The binder covered a patch of helices and connecting loops on Endonuclease III, a DNA repair enzyme, here from the PVC group of bacteria. This surface mixed charged and polar side chains with hydrophobic ones. The binder was a nanobody, numbered sequentially along its chain rather than by an antibody scheme. All structures and outcomes here were computed predictions, untested by experiment.

Target sequence: MNRIVSVIKKAERELKRTEIKNHTIGAYLSDPYQILIAGILSSRTRDDVTFYASKRLFSVAASPRKLVKLSLKQIYKLIRPVGFYRKKSKNILKVSRALIRDFGSKVPQSQDDLLKLPGVGSKTANLVLSLLYHKPFICVDTHVHRVFNRLGLVSTPKPQETERALRLLVPKKYWSRINPVFVLFGQNICLPLSPYCSRCKLRSLCKRKGVKYAR

Starting nanobody: QVQLQESGGGLVQTGGSLRLSCKASGRTSNMQSVAWSRQAPGKQREFVASIIWSSDNTYYSGSVKGRFTVSRDNAKETVYLQMNDLKPEDSAVYYCAALVLVKSRGFDFALEYWGRGTQVTVSS

Co-folded model of the target and the binder:
Amino acid sequence: MNRIVSVIKKAERELKRTEIKNHTIGAYLSDPYQILIAGILSSRTRDDVTFYASKRLFSVAASPRKLVKLSLKQIYKLIRPVGFYRKKSKNILKVSRALIRDFGSKVPQSQDDLLKLPGVGSKTANLVLSLLYHKPFICVDTHVHRVFNRLGLVSTPKPQETERALRLLVPKKYWSRINPVFVLFGQNICLPLSPYCSRCKLRSLCKRKGVKYAR
Amino acid sequence: QVQLQESGGGLVQTGGSLRLSCKASGRTSNMQSVAWSRQAPGKQREFVASIIWSSDNTYYSGSVKGRFTVSRDNAKETVYLQMNDLKPEDSAVYYCAALVLVKSRGFDFALEYWGRGTQVTVSS
Repeated sequence: MNRIVSVIKKAERELKRTEIKNHTIGAYLSDPYQILIAGILSSRTRDDVTFYASKRLFSVAASPRKLVKLSLKQIYKLIRPVGFYRKKSKNILKVSRALIRDFGSKVPQSQDDLLKLPGVGSKTANLVLSLLYHKPFICVDTHVHRVFNRLGLVSTPKPQETERALRLLVPKKYWSRINPVFVLFGQNICLPLSPYCSRCKLRSLCKRKGVKYAR
Repeated sequence: QVQLQESGGGLVQTGGSLRLSCKASGRTSNMQSVAWSRQAPGKQREFVASIIWSSDNTYYSGSVKGRFTVSRDNAKETVYLQMNDLKPEDSAVYYCAALVLVKSRGFDFALEYWGRGTQVTVSS
């Protein structure tokens, strides 16, 4: 059965062969607070923009107690050109104050508490929880969603439905590999526009659904 | 490679205490976090406690909060689980697991390494 396992292993080999740099949050951050903040910054923002903004921000303030000492103006400078940076600056201050006030300066341990924080969606909450509990979750963003639909392994309209479908199709031991592999694959090979199908090692396993033009 | 070895398990009476150790060896320089999990016969493995390397923040399951404490000693590359006020339902094999950042050309991610486990038995 394991066409999906073959897909995962081939995608990993392709990424290693091409030496593609991984700018996904989980690849460069391992602190739950930093993942939480970077997750808020990443909404509707390119991963490379988020990566450099997070590095600048965390070089100055990598904890709730340090972040709440920054002014909005200081935060604007640190996180530009992240999309919606004024609102995101307010949100990360608000989140950091809430962590200090209600959670002993620690990141909340439940999905319900995480989802109540402004700017925190299920993707960010699941990534935080997977780090805290050493438990695999499947984090599905637009890249993972696009790649698995193009492969023909799912036929789903939104990332949330893709996440549910992948939970049924993917053996649990591979769940934690889905996001870091296929976000990177989607950013560098299976691009939103004109994917590099001619050099894609998944081509023999791919139905190319919805692919009109390819490189 | 990272190798993990748990120790400190044994038989203890209800209300007693034990301290488990998780000694890390090998290529430990990129350890990101350590978690303790446990598995009782016929049950699924469940999370117990974790410690995050960058902040020393600790996290606990609801069933052990207030009774168990996780800590680390960087000089000895050892993580401890202090278990107080033990109950029969705490009887299990206790495992430690480490997340270690693996750097590869162009592709980095954290891998989990697991110890062999140590038995804790709490008699009533």

Trial 1 changed S to K at position 54 in CDR2, where the serine hydrogen-bonded to target D31. The modelled interaction got weaker, and the binder could not be placed reliably. Although lysine complements an aspartate in charge, it may have been too long for this close contact.

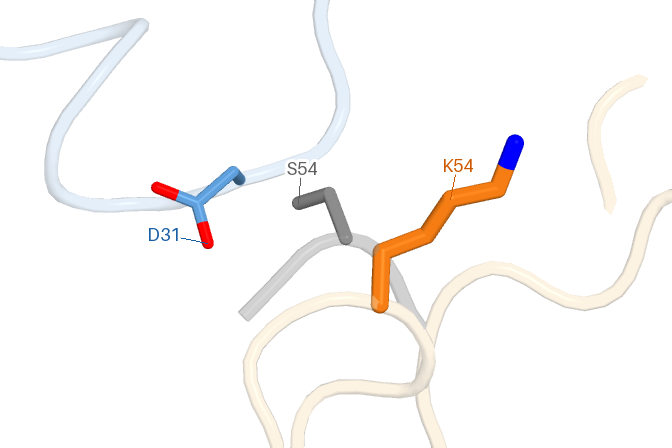
S to K at binder position 54 beside target D31, with the old side chain gray, the new one orange and target residues blue. Here and below, any dashes link polar atoms that lie close in one sampled model; the text follows the consensus of the predictions, so the two can differ.

Trial 2 substituted A to N at position 35, a CDR1 residue resting against target H134. This was predicted to diminish binding and left the binding mode uncertain. The larger, polar amide probably crowded a space suited to a methyl group.

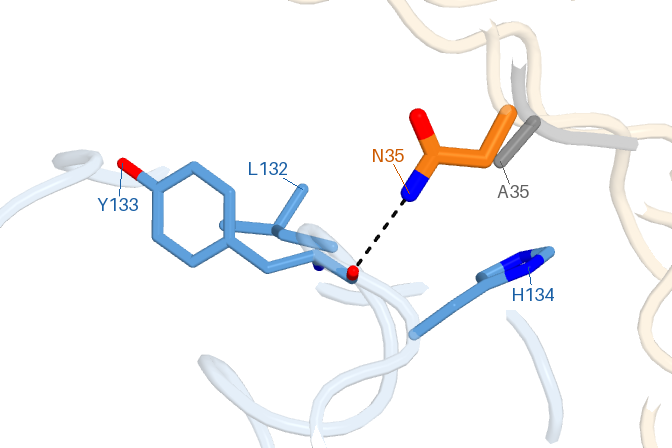
A to N at position 35, with target L132, Y133 and H134.

In trial 3 the substitution was G to Y at position 106 in CDR3, where glycine only grazed target I20, K21 and N22. Predicted binding stayed about the same. The ring lay against target K16 and E19, and contacts appeared elsewhere, but the additions brought no net benefit. The starting design remained the running best.

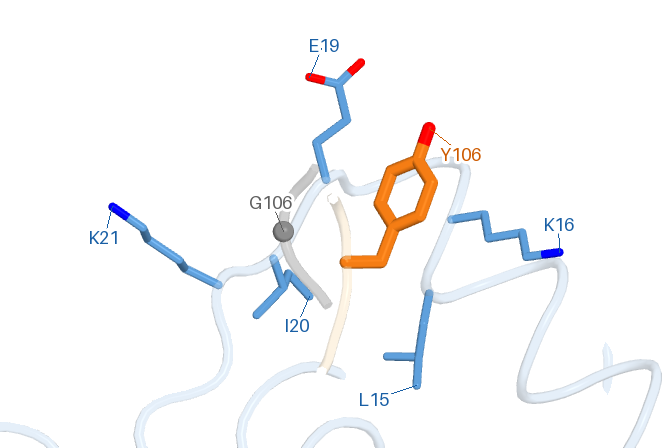
G to Y at position 106, near target K16, E19 and I20.

Trial 4 changed N to D at position 57, a CDR2 residue lying against target K106. The modelled interface deteriorated, with no dependable placement of the binder. An acid beside a lysine might seem favorable, so this contact did not explain the result.

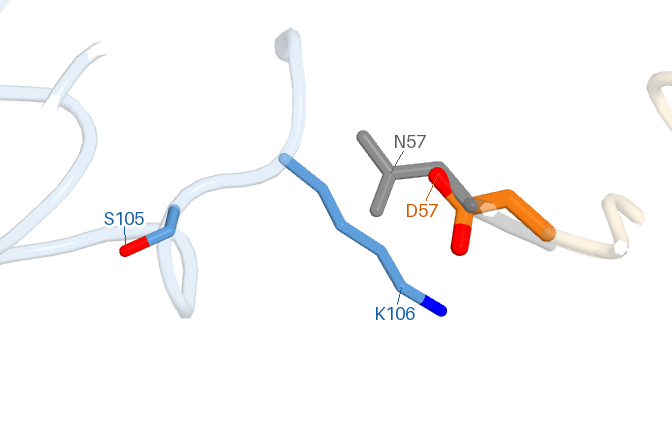
N to D at position 57, with target S105 and K106.

Trial 5 made the substitution Y to L at position 59 in CDR2. The tyrosine nestled against target K106, Q109 and L132 and hydrogen-bonded to the backbone of target V107. The modelled interaction got much weaker, and no convincing complex emerged. Leucine offered neither a flat ring nor a hydrogen-bonding group, and either loss could have mattered.

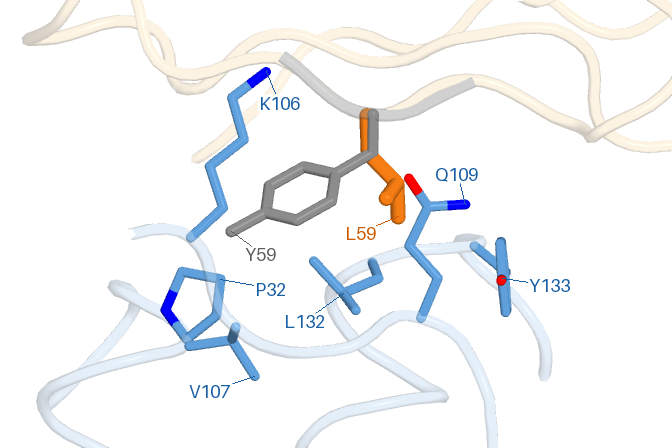
Y to L at position 59, overlaid among target K106, V107, Q109 and L132.

Next door, trial 6 changed T to E at position 58, which hydrogen-bonded to target K106 through both backbone and side chain. The modelled interface held roughly steady, and the substitution was not kept. Only the backbone bond survived, suggesting that the threonine hydroxyl contributed little.

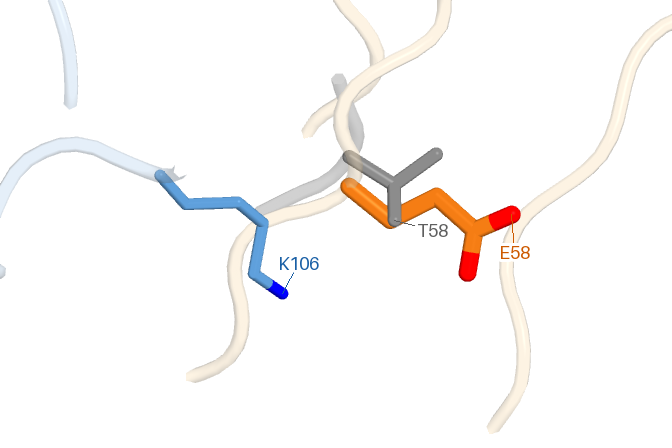
T to E at position 58, beside target K106.

Trial 7 tried Y to R at position 59, again replacing the tyrosine that touched target K106, V107, Q109 and L132. This was predicted to diminish binding sharply, leaving the binder's position unresolved. Arginine can donate hydrogen bonds, but a flexible cation was probably a poor stand-in for a rigid ring between a lysine and a leucine.

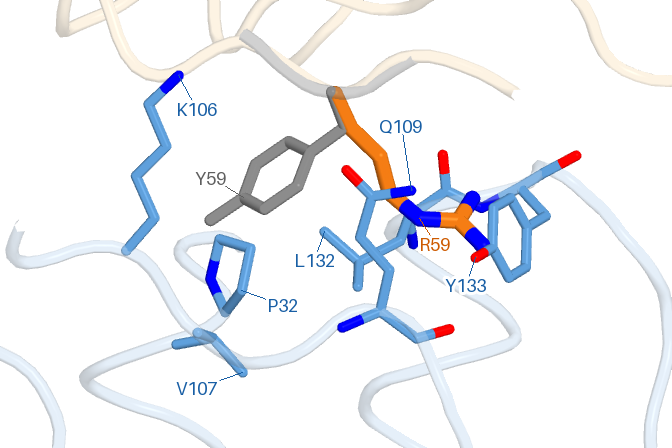
Y to R at position 59, overlaid among target K106, V107, Q109 and L132.

Trial 8 changed A to S at position 97, at the base of CDR3, where alanine made only faint contact with target H134. The modelled interaction got much stronger. The serine hydrogen-bonded to H134 through both side chain and backbone, while binder L99 gained contact with target L131 and binder F107 with target P180. A hydroxyl apparently gave the histidine a partner while adding little bulk. This design became the running best.

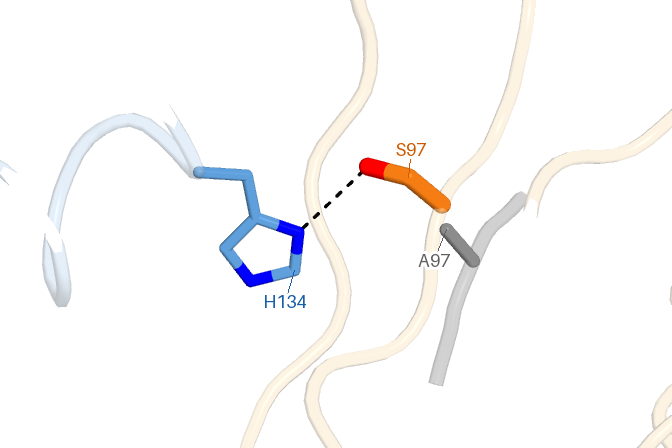
A to S at position 97, beside target H134.

Trial 9 substituted Y to F at position 59, removing just the hydroxyl from the residue that met target K106, Q109, L132 and the V107 backbone. The modelled interface deteriorated badly, and the binder had no reliable orientation. With leucine and arginine also disfavored, the site appeared to need a hydroxyl held in place by the ring, probably to reach V107.

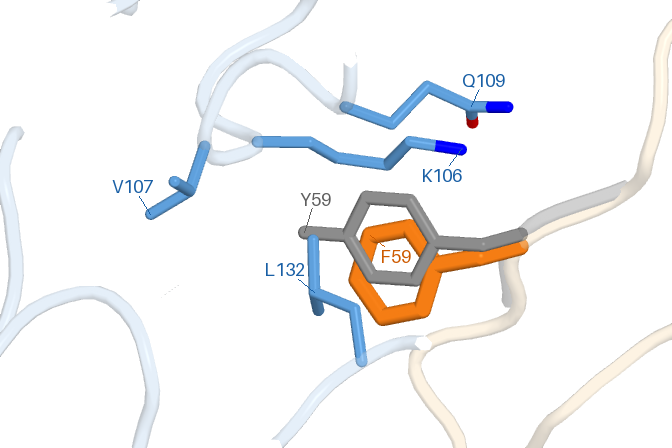
Y to F at position 59, overlaid among target K106, V107, Q109 and L132.

In trial 10, R to K at position 105 altered a CDR3 residue that formed a salt bridge with target E19. Predicted binding changed little, and arginine was retained. The lysine touched E19 without forming the bridge, which suggested that this ion pair was dispensable.

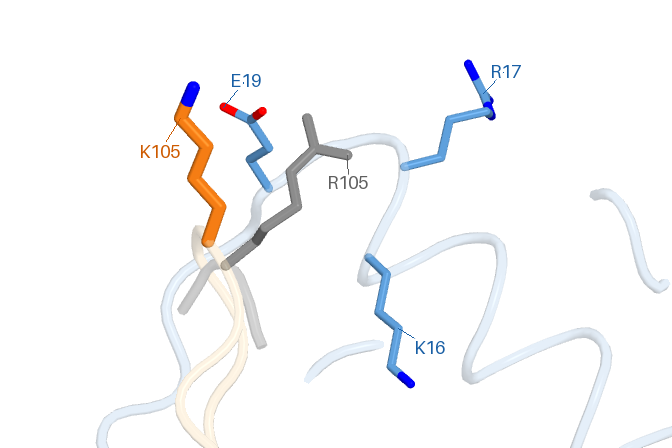
R to K at position 105, with target K16, R17 and E19.

Trial 11 changed S to N at position 50 in CDR2, where serine hydrogen-bonded to the backbone of target L132. The substitution was predicted to boost binding and joined S97 in the running best. Asparagine bonded to the same backbone. Its longer reach may have improved the geometry, though the contacts alone did not account for the gain.

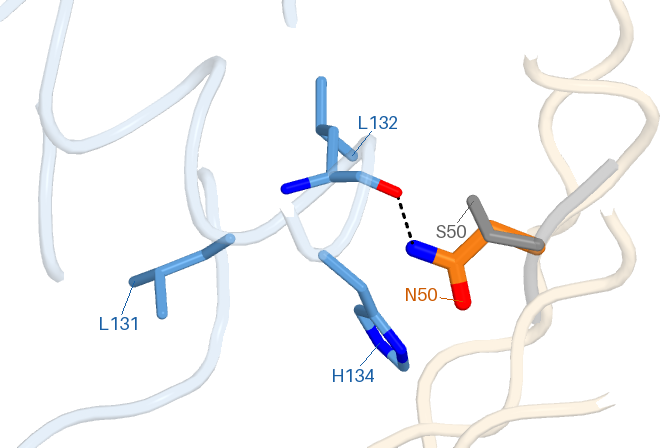
S to N at position 50, with target L131, L132 and H134.

Trial 12 combined I to L at position 52 in CDR2 with L to F at position 99 in CDR3. The isoleucine had rested on target P32, and the leucine on target L131 and H134. The modelled interaction became far weaker, with no trustworthy arrangement of the partners. Both sites stayed hydrophobic, so shape was the likely problem, but neither substitution could be singled out.

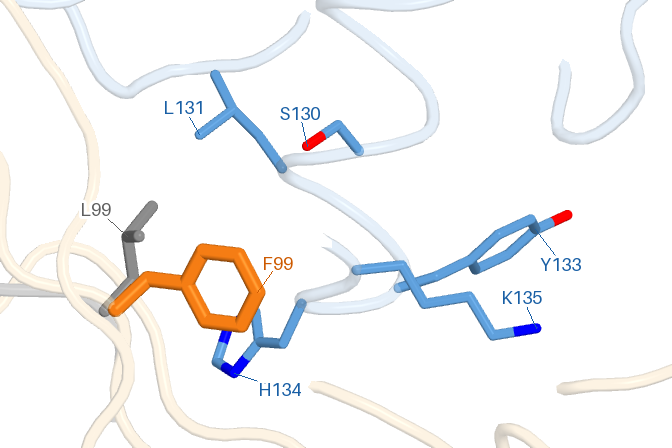
L to F at position 99, overlaid near target L131, Y133 and H134.

Trial 13 paired F to S at position 107 with D to F at position 108, both in CDR3. The phenylalanine had contacted target L15, N22, P180, V181 and L184, while the aspartate touched target A27 and made a backbone hydrogen bond to N22. The modelled interface deteriorated severely. The binder shifted, with its S107 bonding to target K123 and its F108 meeting target I25 and S42, and it lost hydrogen bonds to target S30 and D31. Removing the ring from its largely hydrophobic seat may have released the loop, though the two effects were not separated.

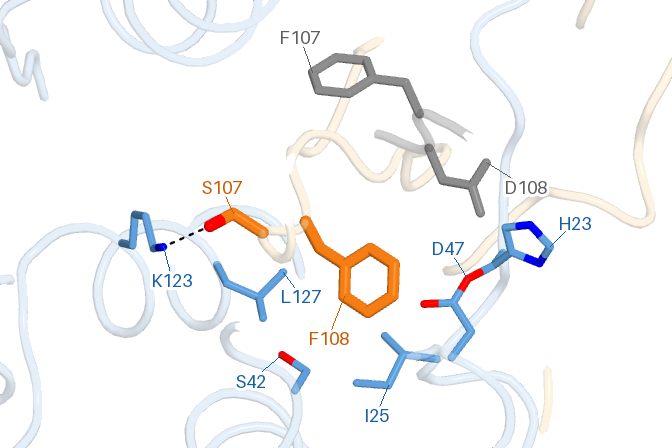
F to S at position 107 and D to F at position 108, overlaid near target I25, S42 and K123.

Trial 14 applied N to D at position 57 to the current running best, in which the asparagine merely brushed target S105 and K106. This was predicted to diminish binding greatly, and the complex was again poorly defined. Such light contact could not explain the loss, but aspartate had now been disfavored in two backgrounds.

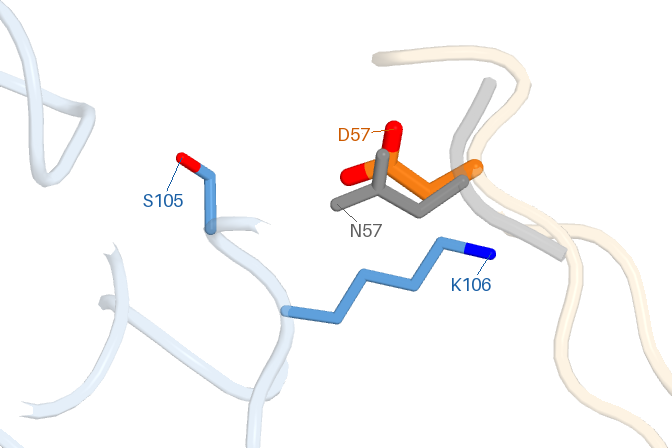
N to D at position 57, overlaid beside target S105 and K106.

Trial 15 made two CDR3 substitutions, R to H at position 105 and L to E at position 111. The arginine had paired with target E19, and the leucine had scarcely reached target S176 and R177. The modelled interaction got stronger, and both were carried forward. Binder H105 hydrogen-bonded to target E12 and lay along R13 and K16, while binder E111 formed a salt bridge with target R177. Binder S104 gained bonds to E12 and R177, and binder F109 reached E12, although the loop gave up its backbone bonds to target N22 and the contact between binder F107 and target V181. The new polar network probably outweighed those losses, with credit belonging to the pair.

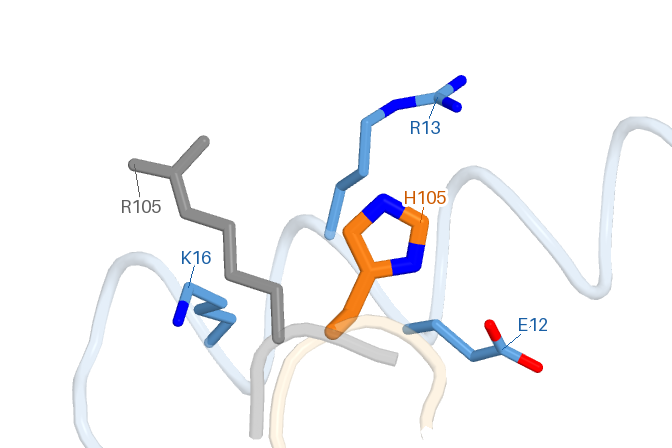
R to H at position 105, overlaid with target E12, R13 and K16.

Trial 16 changed A to T at position 98, a CDR3 residue in marginal contact with target H134. The modelled interface deteriorated. Threonine came no closer to engaging the histidine, so the contacts gave no explanation; its branched side chain may have disturbed the base of the loop.

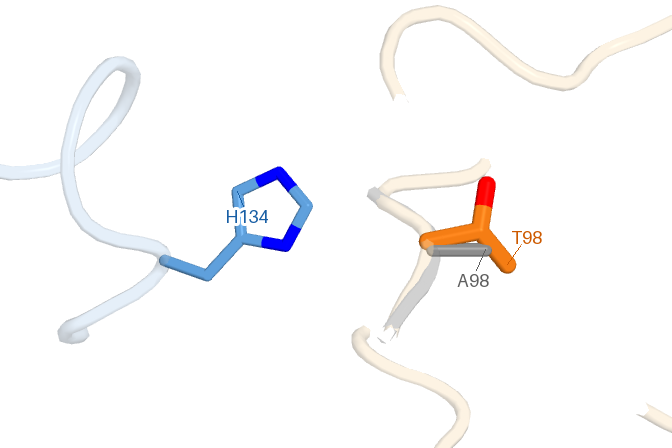
A to T at position 98, beside target H134.

Trial 17 combined F to M at position 109 with E to Y at position 112 in CDR3. The phenylalanine had touched target E12, R177, P180 and V181, and the glutamate target H134 and P136. Predicted binding was essentially unchanged, and the pair was not adopted. Methionine retained only E12 and R177, while tyrosine kept both neighbors. Binder S104 lost its hydrogen bonds, but binder F107 and D108 recovered their links to target V181 and N22, so gains and losses may have cancelled.

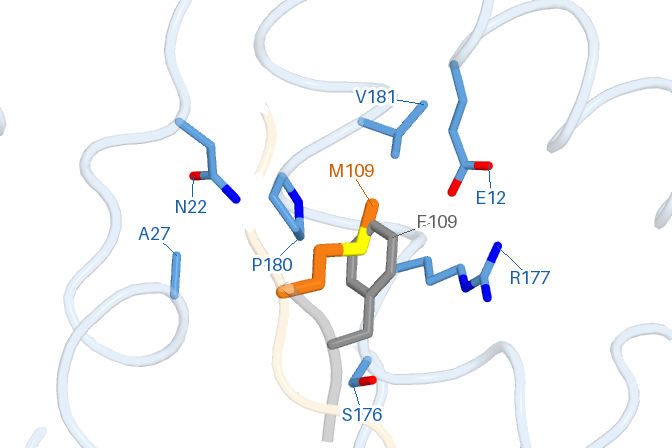
F to M at position 109, with target E12, R177, P180 and V181.

Trial 18 joined I to T at position 52, which touched target P32, with Y to Q at position 59, which contacted target K106, Q109 and L132 and bonded to the V107 backbone. The modelled interaction got far weaker, and the binder could not be positioned with any certainty. Losing the tyrosine was a plausible cause given the earlier trials, although threonine may have contributed.

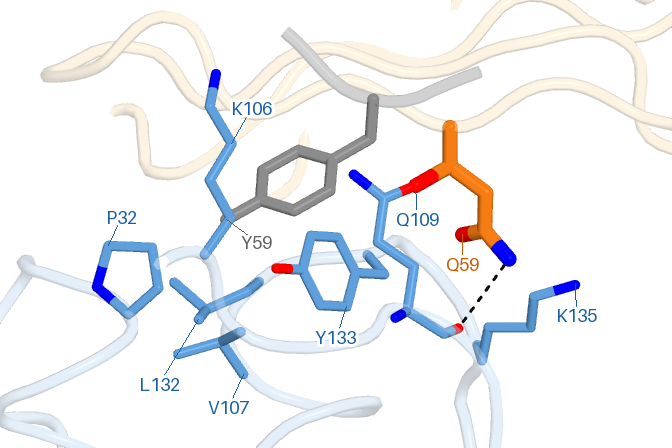
Y to Q at position 59, overlaid among target K106, V107, Q109 and L132.

The best design overall came from trial 15, and its predicted binding was much stronger than that of the start, with a confidently modelled interface. It carried S to N at position 50, A to S at position 97, R to H at position 105 and L to E at position 111.

Final nanobody: QVQLQESGGGLVQTGGSLRLSCKASGRTSNMQSVAWSRQAPGKQREFVANIIWSSDNTYYSGSVKGRFTVSRDNAKETVYLQMNDLKPEDSAVYYCSALVLVKSHGFDFAEEYWGRGTQVTVSS

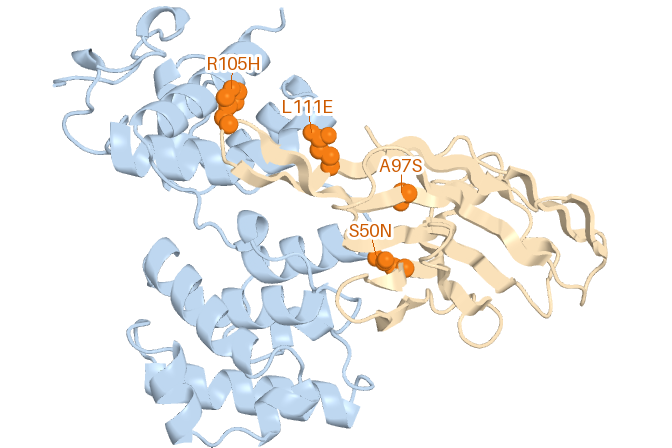
The final complex, with the target pale blue, the binder pale orange and the substituted side chains as orange spheres.

For this target, the predictions favored tyrosine at binder position 59, reaching the target's V107 backbone, and compact side chains around target H134: alanine at 35 and 98, and a hydrogen-bonding serine at 97. They also favored asparagine at 50 against the target's L132 backbone and serine at 54 beside target D31. In CDR3, histidine at 105 together with glutamate at 111 suited target E12 and R177. Hydrophobic contact came from binder I52, L99 and F107, which seemed worth preserving, although they were only varied in pairs of substitutions. Binder positions 58 and 106, and 109 with 112, tolerated the changes tried. The predictions argued against replacing Y59, placing aspartate at 57, enlarging positions 35, 54 or 98, and assuming that an opposite charge nearby would be enough to help.